Researcher: How can a small protein grip a surface that mixes greasy side chains, exposed backbone and charged residues? That is the problem at this site on RuvC, the bacterial enzyme that cuts Holliday junctions.

The target sequence is: MTDCILGIDPGTATTGYAIIKYDGDNLDLIDFGIIKTSPADKNADRLKQICDDIETLIKKFKPNQSAIEEIFFTKNVKTGIKVAQARGAIIATLTKHNVEVSEYKPVEIKSAITGNGQADKKQVQKMVQIIMKMKMEPMQDDAADAIAIAITHAWRKKELL

The starting minibinder is: DDDDDDDEDDGGGTSDGRRERRRRRLLRRYRHYKRLLKIRLEFLENNPDSEDYEEVLQMYKLVKKKFERVIKKLKELQ

Computed backbone of the complex, before any changes:
Amino acid sequence: MTDCILGIDPGTATTGYAIIKYDGDNLDLIDFGIIKTSPADKNADRLKQICDDIETLIKKFKPNQSAIEEIFFTKNVKTGIKVAQARGAIIATLTKHNVEVSEYKPVEIKSAITGNGQADKKQVQKMVQIIMKMKMEPMQDDAADAIAIAITHAWRKKELL
Amino acid sequence: DDDDDDDEDDGGGTSDGRRERRRRRLLRRYRHYKRLLKIRLEFLENNPDSEDYEEVLQMYKLVKKKFERVIKKLKELQ
Repeated sequence: MTDCILGIDPGTATTGYAIIKYDGDNLDLIDFGIIKTSPADKNADRLKQICDDIETLIKKFKPNQSAIEEIFFTKNVKTGIKVAQARGAIIATLTKHNVEVSEYKPVEIKSAITGNGQADKKQVQKMVQIIMKMKMEPMQDDAADAIAIAITHAWRKKELL
Repeated sequence: DDDDDDDEDDGGGTSDGRRERRRRRLLRRYRHYKRLLKIRLEFLENNPDSEDYEEVLQMYKLVKKKFERVIKKLKELQ
């Protein structure tokens, strides 16, 4: 049985995504990228664009599962509110399309990817490249994080089953 | 050292029940570390000239230490 997983890293101006397939042995990176919005647009229009892009991904790749990082607020309250709004809109969109949503803490993702819950961002990104056998050059931070989230789900779910 | 013995429902119950839950958690960690070691070893064997070789070797050694500790704890539960 092959899982099709949509990993999502919500952000203030960019949202990372990744589509992976996992059959219990092999991870296959199908697509990845970022969703950008303009700070010149109204907040409602930015949220709509994110949801429209997520819906496009759902229709194209038909994932039955999704994984998203749990939010941890920084000291910047305004940034945290915007991320929470985007996150809520994404979860609602996923749920509306019957895509199961699982949440993972940053420490869980770091531990799953590197074996070290205290790993830094560069170590996580390096291990994503090694796990997926891919070159670093075209990867942006948000896309790499989304791939890490999707891998975490693939491996955590199978270990529990 | 992580405190993940009670991440799940406490289960309550007997000492045999707690021991079995701990054993299952250790087996999950065992399988997880084994996977990471395999991936890193394959990289090291196939990419001896990589500029990343030394960094990956250090990451491998870190996980190998954790793997050995898990094996020891599993033997103690036998």

Modeller: Every structure and verdict on binding here comes from computation, not experiment. The binder lays two helices across the site. The first meets the target's Ile130, Ile131 and Trp155 and the backbone around Ala112; the second reaches Gly115, Asn116, Lys126 and Met127. The binder has 78 residues and carries all the mutations, and every target residue we discuss is numbered above 100.

Researcher: The first trial is His32→Asn + Leu62→Tyr. His32 hydrogen-bonds to the backbone of Ser111 and Ala112, and Leu62 rests on Asn116. What happens?

Modeller: It ranks better and becomes the current lead. Both new residues keep those contacts, while the binder's Tyr33 now meets Gly115 and Leu36 meets Ile113 and Thr114. The smaller asparagine may let the first helix settle closer, though either mutation could be responsible.

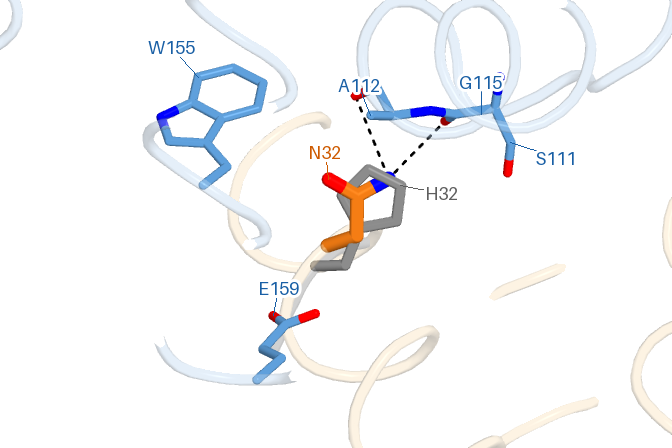
His32→Asn near target Ser111 and Ala112, with the old side chain gray, the new one orange and target residues blue. In every panel, a dashed line is a polar contact in that particular model; a bond that most other predictions lack is treated as absent in the text.

Researcher: What about Arg31→Asn + Arg35→Leu + Ile39→Trp + Phe43→Leu? Along the first helix, Arg31 grazes Glu159, Arg35 lies on Trp155, Ile39 meets Ile131 and Trp155, and Phe43 covers Ile130.

Modeller: That ranks far worse, with no reliable placement on the target. Tryptophan may be too large for the space Ile39 fills, but several contacts change at once.

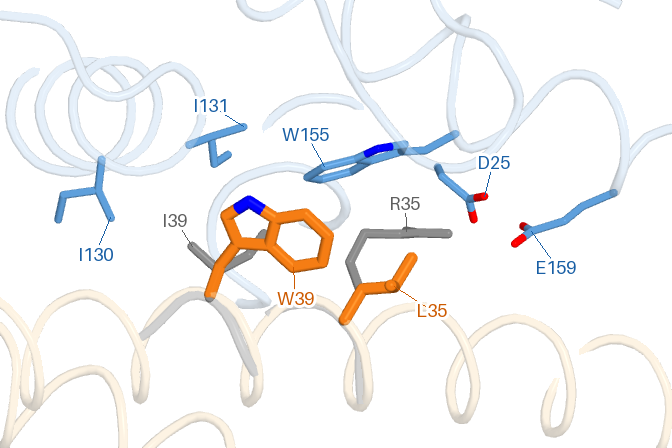
Ile39→Trp and Arg35→Leu laid onto the earlier pose, near target Ile131 and Trp155.

Researcher: Take Ser15→Pro + Tyr62→Leu + Val63→Thr + Lys66→Arg. Loop residue Ser15 has no lasting partner. On the second helix, Tyr62 touches Asn116, Val63 skims Thr114 and Gly115, and Lys66 hydrogen-bonds to the Gly115 backbone.

Modeller: It ranks worse. Arg66 keeps the backbone bond and reaches Asn116, Thr63 still skims Thr114, but Leu62 makes no stable contact. Losing the tyrosine's broad face against the target loop is a plausible cost.

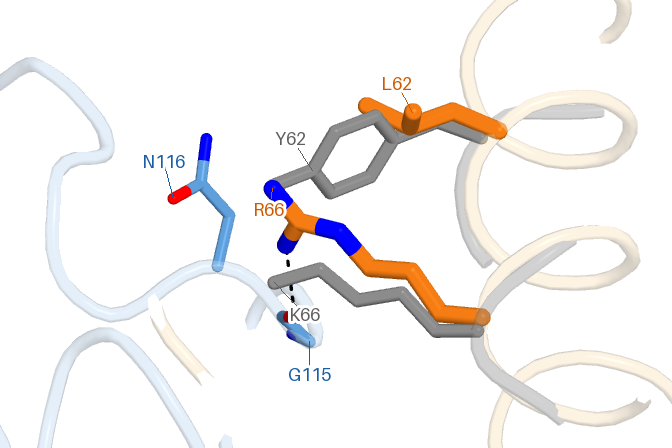
Lys66→Arg and Tyr62→Leu beside target Gly115 and Asn116.

Researcher: And Arg35→Lys + Ile39→Met + Phe43→Asn, replacing the residues that cover Trp155, Ile131 and Ile130?

Modeller: This ranks far worse. All three keep their packing partners, so the contacts alone do not explain it. Perhaps flexible methionine and small, polar asparagine fit the hydrophobic patch poorly, or lysine misses arginine's flat stacking surface.

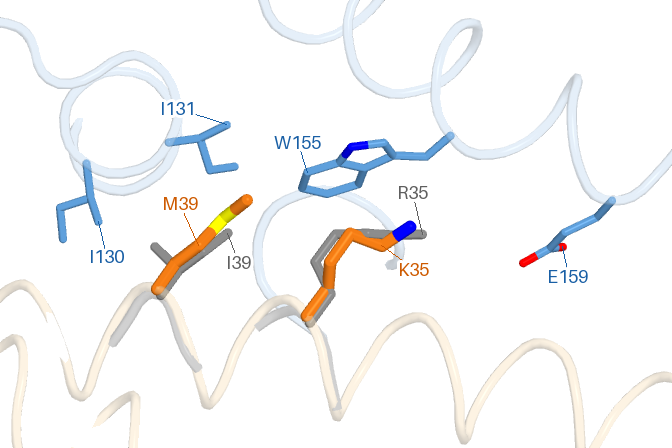
Ile39→Met and Arg35→Lys with target Ile131, Trp155 and Glu159.

Researcher: How does Asp2→Tyr + Arg28→Asn + Phe43→Arg fare? Asp2 brushes Asn116, Arg28 sits near the similarly charged Arg156, and Phe43 lies on Ile130.

Modeller: It ranks about the same and is not kept. Tyr2 lightly touches Val107, Ser111 and Gly117, Asn28 meets Glu159, and Arg43 lies against Ile130 and Met136. Arginine's long carbon chain may partly replace the ring, or gains and losses may cancel.

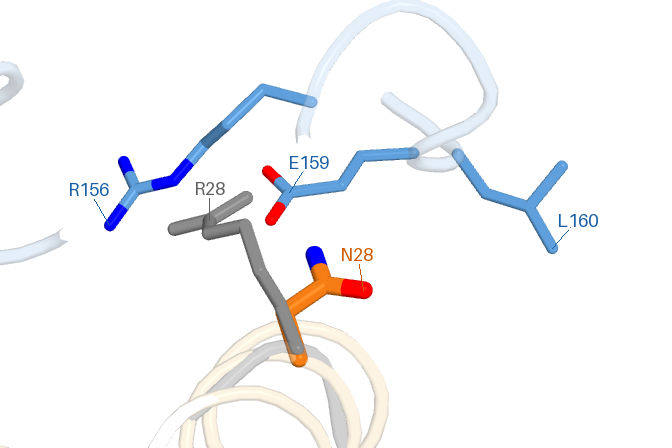
Arg28→Asn near target Arg156, Glu159 and Leu160.

Researcher: Consider Arg31→Lys + Arg35→Phe. Arg31 only grazes Glu159, while Arg35 rests against Trp155.

Modeller: The pair ranks far worse, and no convincing complex is predicted. I suspect position 35, since the other mutation is conservative and peripheral. Arginine can put a positive charge against the tryptophan ring and near Glu159; phenylalanine cannot.

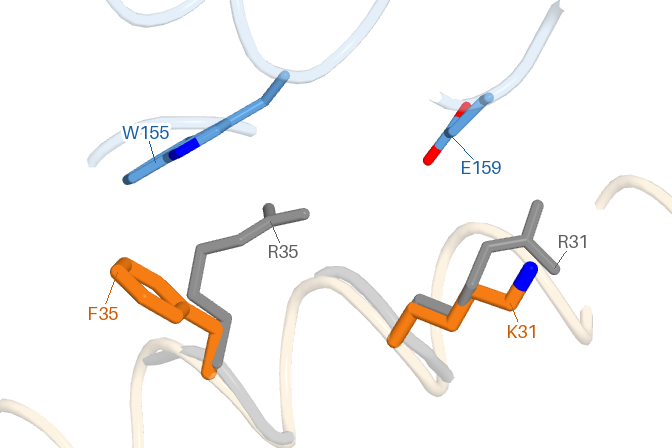
Arg35→Phe and Arg31→Lys beside target Trp155 and Glu159.

Researcher: What of Arg31→Lys + Arg35→Phe + Tyr62→Gln, which also replaces the ring on Asn116?

Modeller: Against the current lead it too ranks far worse, without a dependable pose. The shared pair already does that, so we learn little about glutamine at 62.

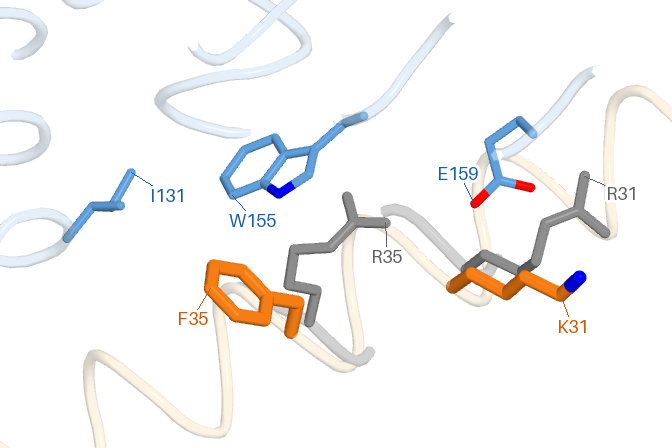
Arg35→Phe and Arg31→Lys with target Ile131, Trp155 and Glu159.

Researcher: Met59→Trp comes alone. From the second helix, Met59 touches Gln123 and Met127.

Modeller: It ranks better and joins the current lead. Trp59 retains both partners and adds Lys126. The credit belongs to this mutation, probably because the wide indole ring covers more of the target helix, including the lysine's carbon chain.

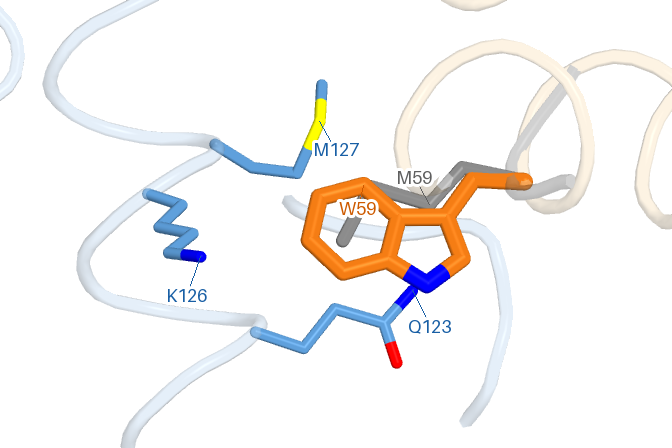
Met59→Trp against target Gln123, Lys126 and Met127.

Researcher: Next is Asp6→Glu + Lys38→Arg + Leu44→Met + Glu55→Asp. Only Glu55 has a regular partner, a salt bridge to Lys126.

Modeller: The set ranks better, and all four are carried forward. Glu6 forms a salt bridge with Arg156, despite approaching the negative Glu108. Asp55 pairs with Lys122, and the binder's Arg40 gains a hydrogen bond to Gln123. Improved polar pairing may explain the gain, but no mutation is isolated.

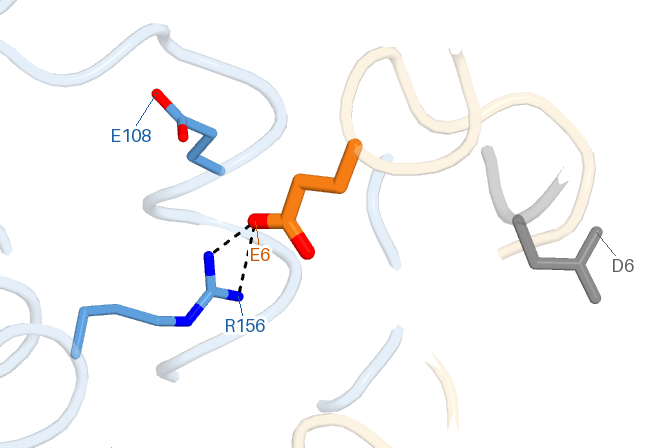
Asp6→Glu near target Glu108 and Arg156, with the old binder laid onto the new pose.

Researcher: What does Asp5→Ile do? Asp5 lies in the binder's acidic opening loop, with no consistent target contact.

Modeller: The ranking is essentially unchanged, so Asp5 stays. Isoleucine finds no partner either, which suggests that a hydrophobic group has little to bury itself against here.

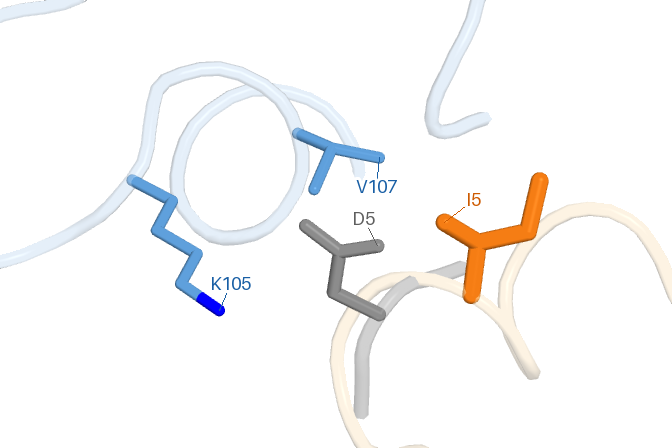
Asp5→Ile with target Lys105 and Val107.

Researcher: And Asp1→Phe + Arg31→Trp + Leu36→Pro + Tyr62→Val? Asp1 brushes Asn116 and Gly117, Arg31 grazes Glu159, Leu36 sits on Ile113 and Thr114, and Tyr62 on Asn116.

Modeller: That ranks worse. Phe1 reaches Val107 and Trp31 leans on Glu159, but Pro36 loses Ile113 and Val62 loses Asn116. Asn32 also gives up its backbone bonds, and Trp59 leaves Met127. Proline may distort the first helix, at a cost the new contacts cannot repay.

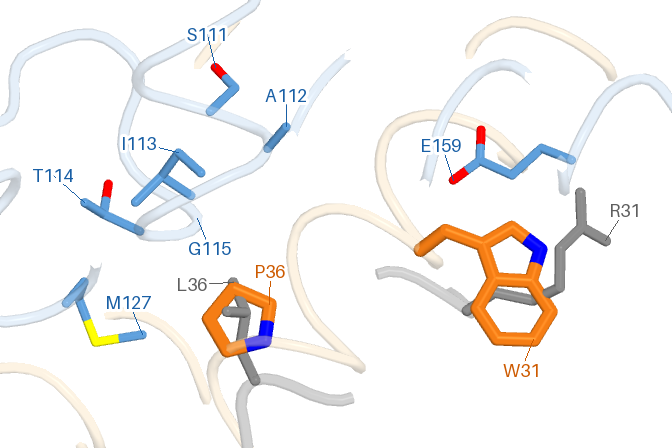
Leu36→Pro and Arg31→Trp near target Ile113, Thr114 and Glu159.

Researcher: Take Asp5→His + Phe43→Met + Lys66→Glu. Asp5 is unengaged, Phe43 now spans Ile130 and Met136, and Lys66 bonds to the Gly115 backbone.

Modeller: This one ranks worse. His5 stays unengaged, Met43 holds only Ile130, Glu66 loses the backbone bond, and Trp59 slips off Met127. Reduced hydrophobic coverage could be to blame, as could a negative charge near the loop's backbone oxygens.

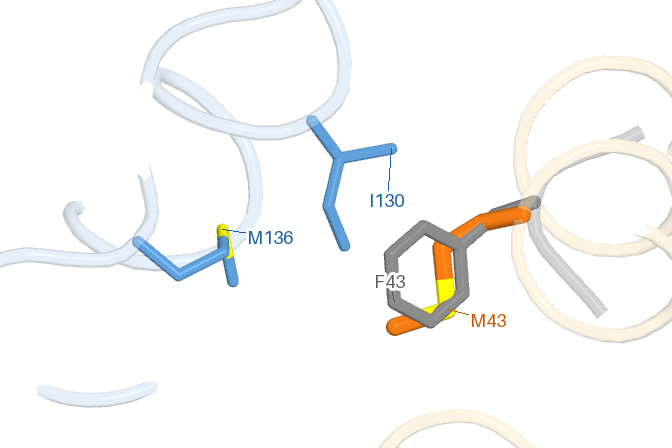
Phe43→Met beside target Ile130 and Met136.

Researcher: What about Arg29→Phe, at a first-helix position with no settled contact?

Modeller: It ranks about level with the current lead and is left behind. The ring only skims Ser111, probably too lightly to matter.

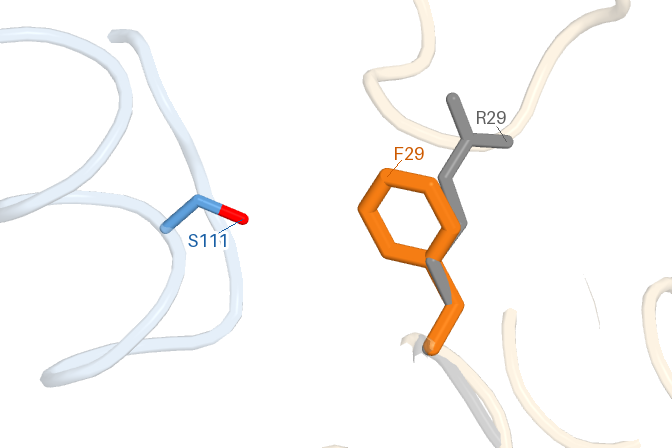
Arg29→Phe near target Ser111.

Researcher: Glu6→Gln removes the charge that pairs with Arg156 and sits near Glu108. How does it rank?

Modeller: Much the same, so Glu6 remains. Gln6 has no persistent contact. The lost attraction and repulsion may offset each other, and that salt bridge seems unlikely to explain the earlier gain by itself.

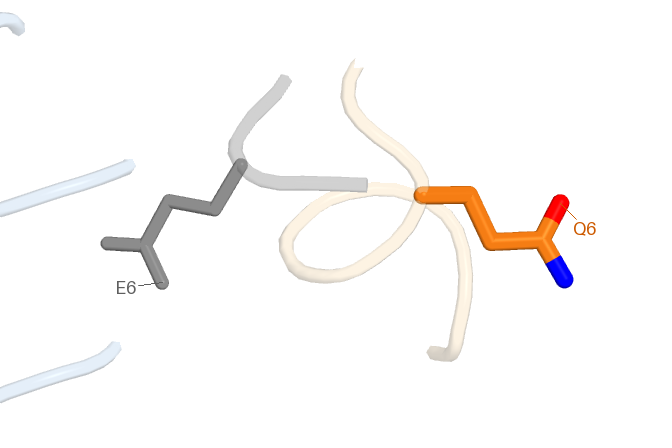
Glu6→Gln, with the old binder laid onto the new pose and no target residue close enough to draw.

Researcher: Consider Asn32→Leu + Tyr33→Asn + Trp59→Asn. Asn32 bonds to the Ser111 and Ala112 backbone, Tyr33 covers Gly115, and Trp59 spans Gln123, Lys126 and Met127.

Modeller: Together they rank far worse. Leu32 still touches Ala112, but its side chain cannot hydrogen-bond. Asn33 loses Gly115, Asn59 scarcely reaches Gln123, and the binder's Phe43 and Asp52 both leave Met136. The likely cause is weakened contact along both helices.

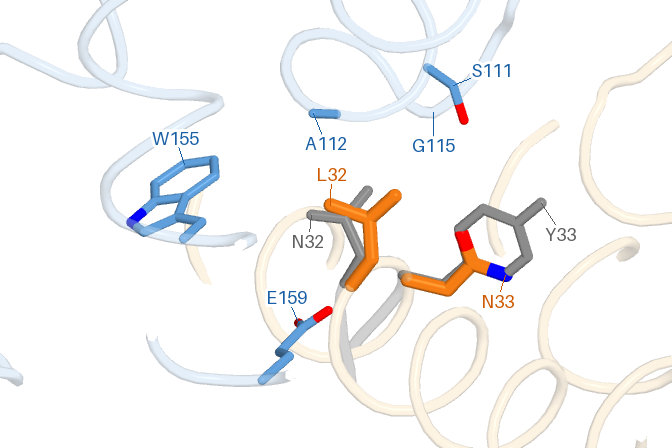
Asn32→Leu and Tyr33→Asn near target Ser111, Ala112 and Gly115.

Researcher: And Asp1→Glu + Leu36→Phe? Asp1 lightly touches Asn116 and Gly117, while Leu36 nestles against Ile113 and Thr114.

Modeller: It ranks far worse, leaving no trustworthy pose to inspect. The terminal mutation is mild, so I suspect that a rigid ring at 36 is too bulky so close to the target.

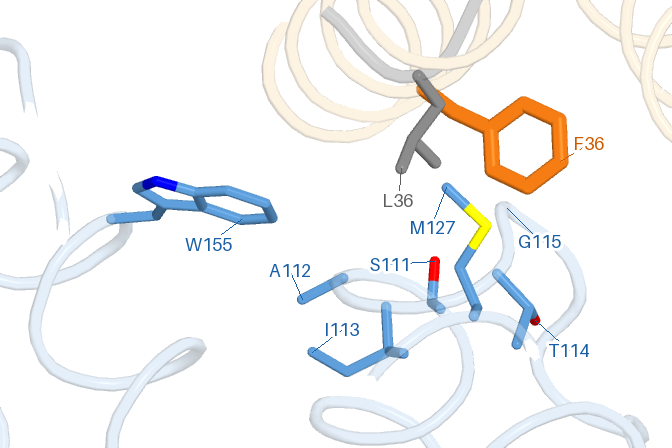
Leu36→Phe among target Ile113, Thr114 and Trp155.

Researcher: What follows from Arg18→Gln + Arg40→Gln + Lys66→Gln? Arg18 has no regular partner. Arg40 hydrogen-bonds to Gln123 and the Thr114 backbone and touches Met127; Lys66 bonds to the Gly115 backbone.

Modeller: The trio ranks better and becomes the current lead. Gln40 keeps only Met127, and neither Gln18 nor Gln66 holds a contact, so the contacts do not account for the gain. Removing positive charge may ease repulsion within the binder or from the target's lysines.

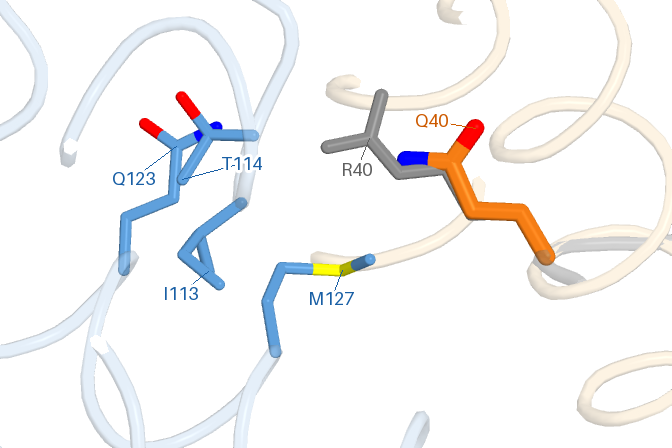
Arg40→Gln with target Thr114, Gln123 and Met127.

Researcher: How about Arg28→Thr + Tyr33→Phe + Val63→Asn? Arg28 is near Arg156, Tyr33 lies on Gly115, and Val63 just reaches Thr114.

Modeller: The ranking hardly moves, and none is kept. Thr28 rests against Arg156, Phe33 still covers Gly115, and Asn63 bonds to the Thr114 backbone. The tyrosine hydroxyl may be dispensable, and the new bond may merely replace one to water.

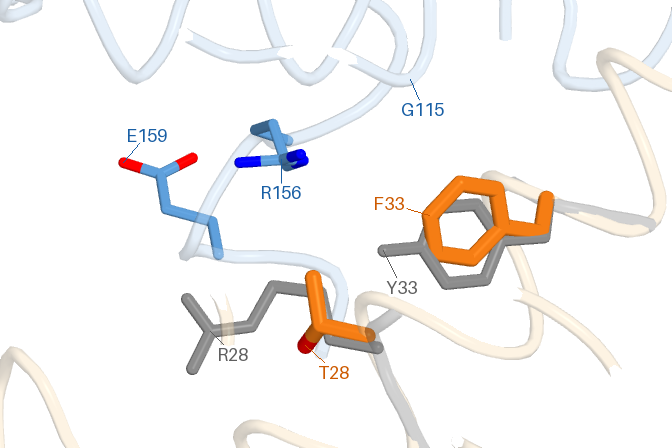
Arg28→Thr and Tyr33→Phe near target Arg156 and Gly115.

Researcher: Take Arg35→Trp + Leu36→Met + Trp59→Tyr. Arg35 lies on Trp155 and forms a salt bridge with Glu159. Leu36 meets Ile113, Thr114 and Trp155, and Trp59 covers Gln123, Lys126 and Met127.

Modeller: This ranks far worse, and its placement on the target is uncertain. Tryptophan at 35 cannot form the salt bridge, although reshaping the other two positions may matter as much.

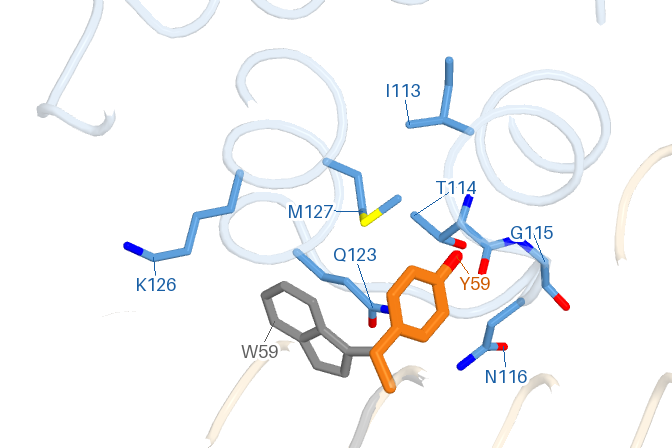
Trp59→Tyr laid onto the earlier pose, near target Gln123, Lys126 and Met127.

Researcher: Which design is best overall?

Modeller: The one that acquires the three glutamines, which ranks far better than the start. It carries Asp6→Glu + Arg18→Gln + His32→Asn + Lys38→Arg + Arg40→Gln + Leu44→Met + Glu55→Asp + Met59→Trp + Leu62→Tyr + Lys66→Gln.

Its sequence is: DDDDDEDEDDGGGTSDGQRERRRRRLLRRYRNYKRLLRIQLEFMENNPDSEDYEDVLQWYKYVKKQFERVIKKLKELQ

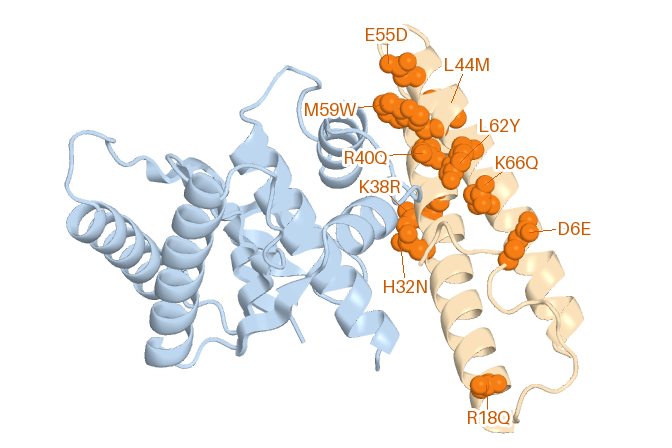
The final complex, with the target pale blue, the binder pale orange and side chains that differ from the start as orange spheres.

Researcher: So what does this target want from a binder?

Modeller: The predictions favor closely fitted hydrophobic packing with polar anchors. On the first helix, that means a small hydrogen-bonding Asn32 at the Ser111 and Ala112 backbone, a ring at 33 over Gly115, and Arg35 against Trp155 and Glu159. Aliphatic Leu36 and Ile39 flank Trp155, while Phe43 spans Ile130 and Met136. Every trial replacing Arg35 ranks far worse, though none changes it alone.

On the second helix, they favor broad aromatics: Trp59 across Gln123, Lys126 and Met127, the only gain traced to a single mutation, and Tyr62 on Asn116. Acidic Asp52 and Asp55 pair with Lys126 and Lys122, while neutral glutamine serves at 40 and 66.

Single mutations at 5, 6 and 29 make little difference. With the caution that the evidence comes from combined mutations, the predictions argue against replacing Arg35, putting proline at 36, adding bulky rings at 36 or 39, and shrinking the aromatics at 33, 59 and 62.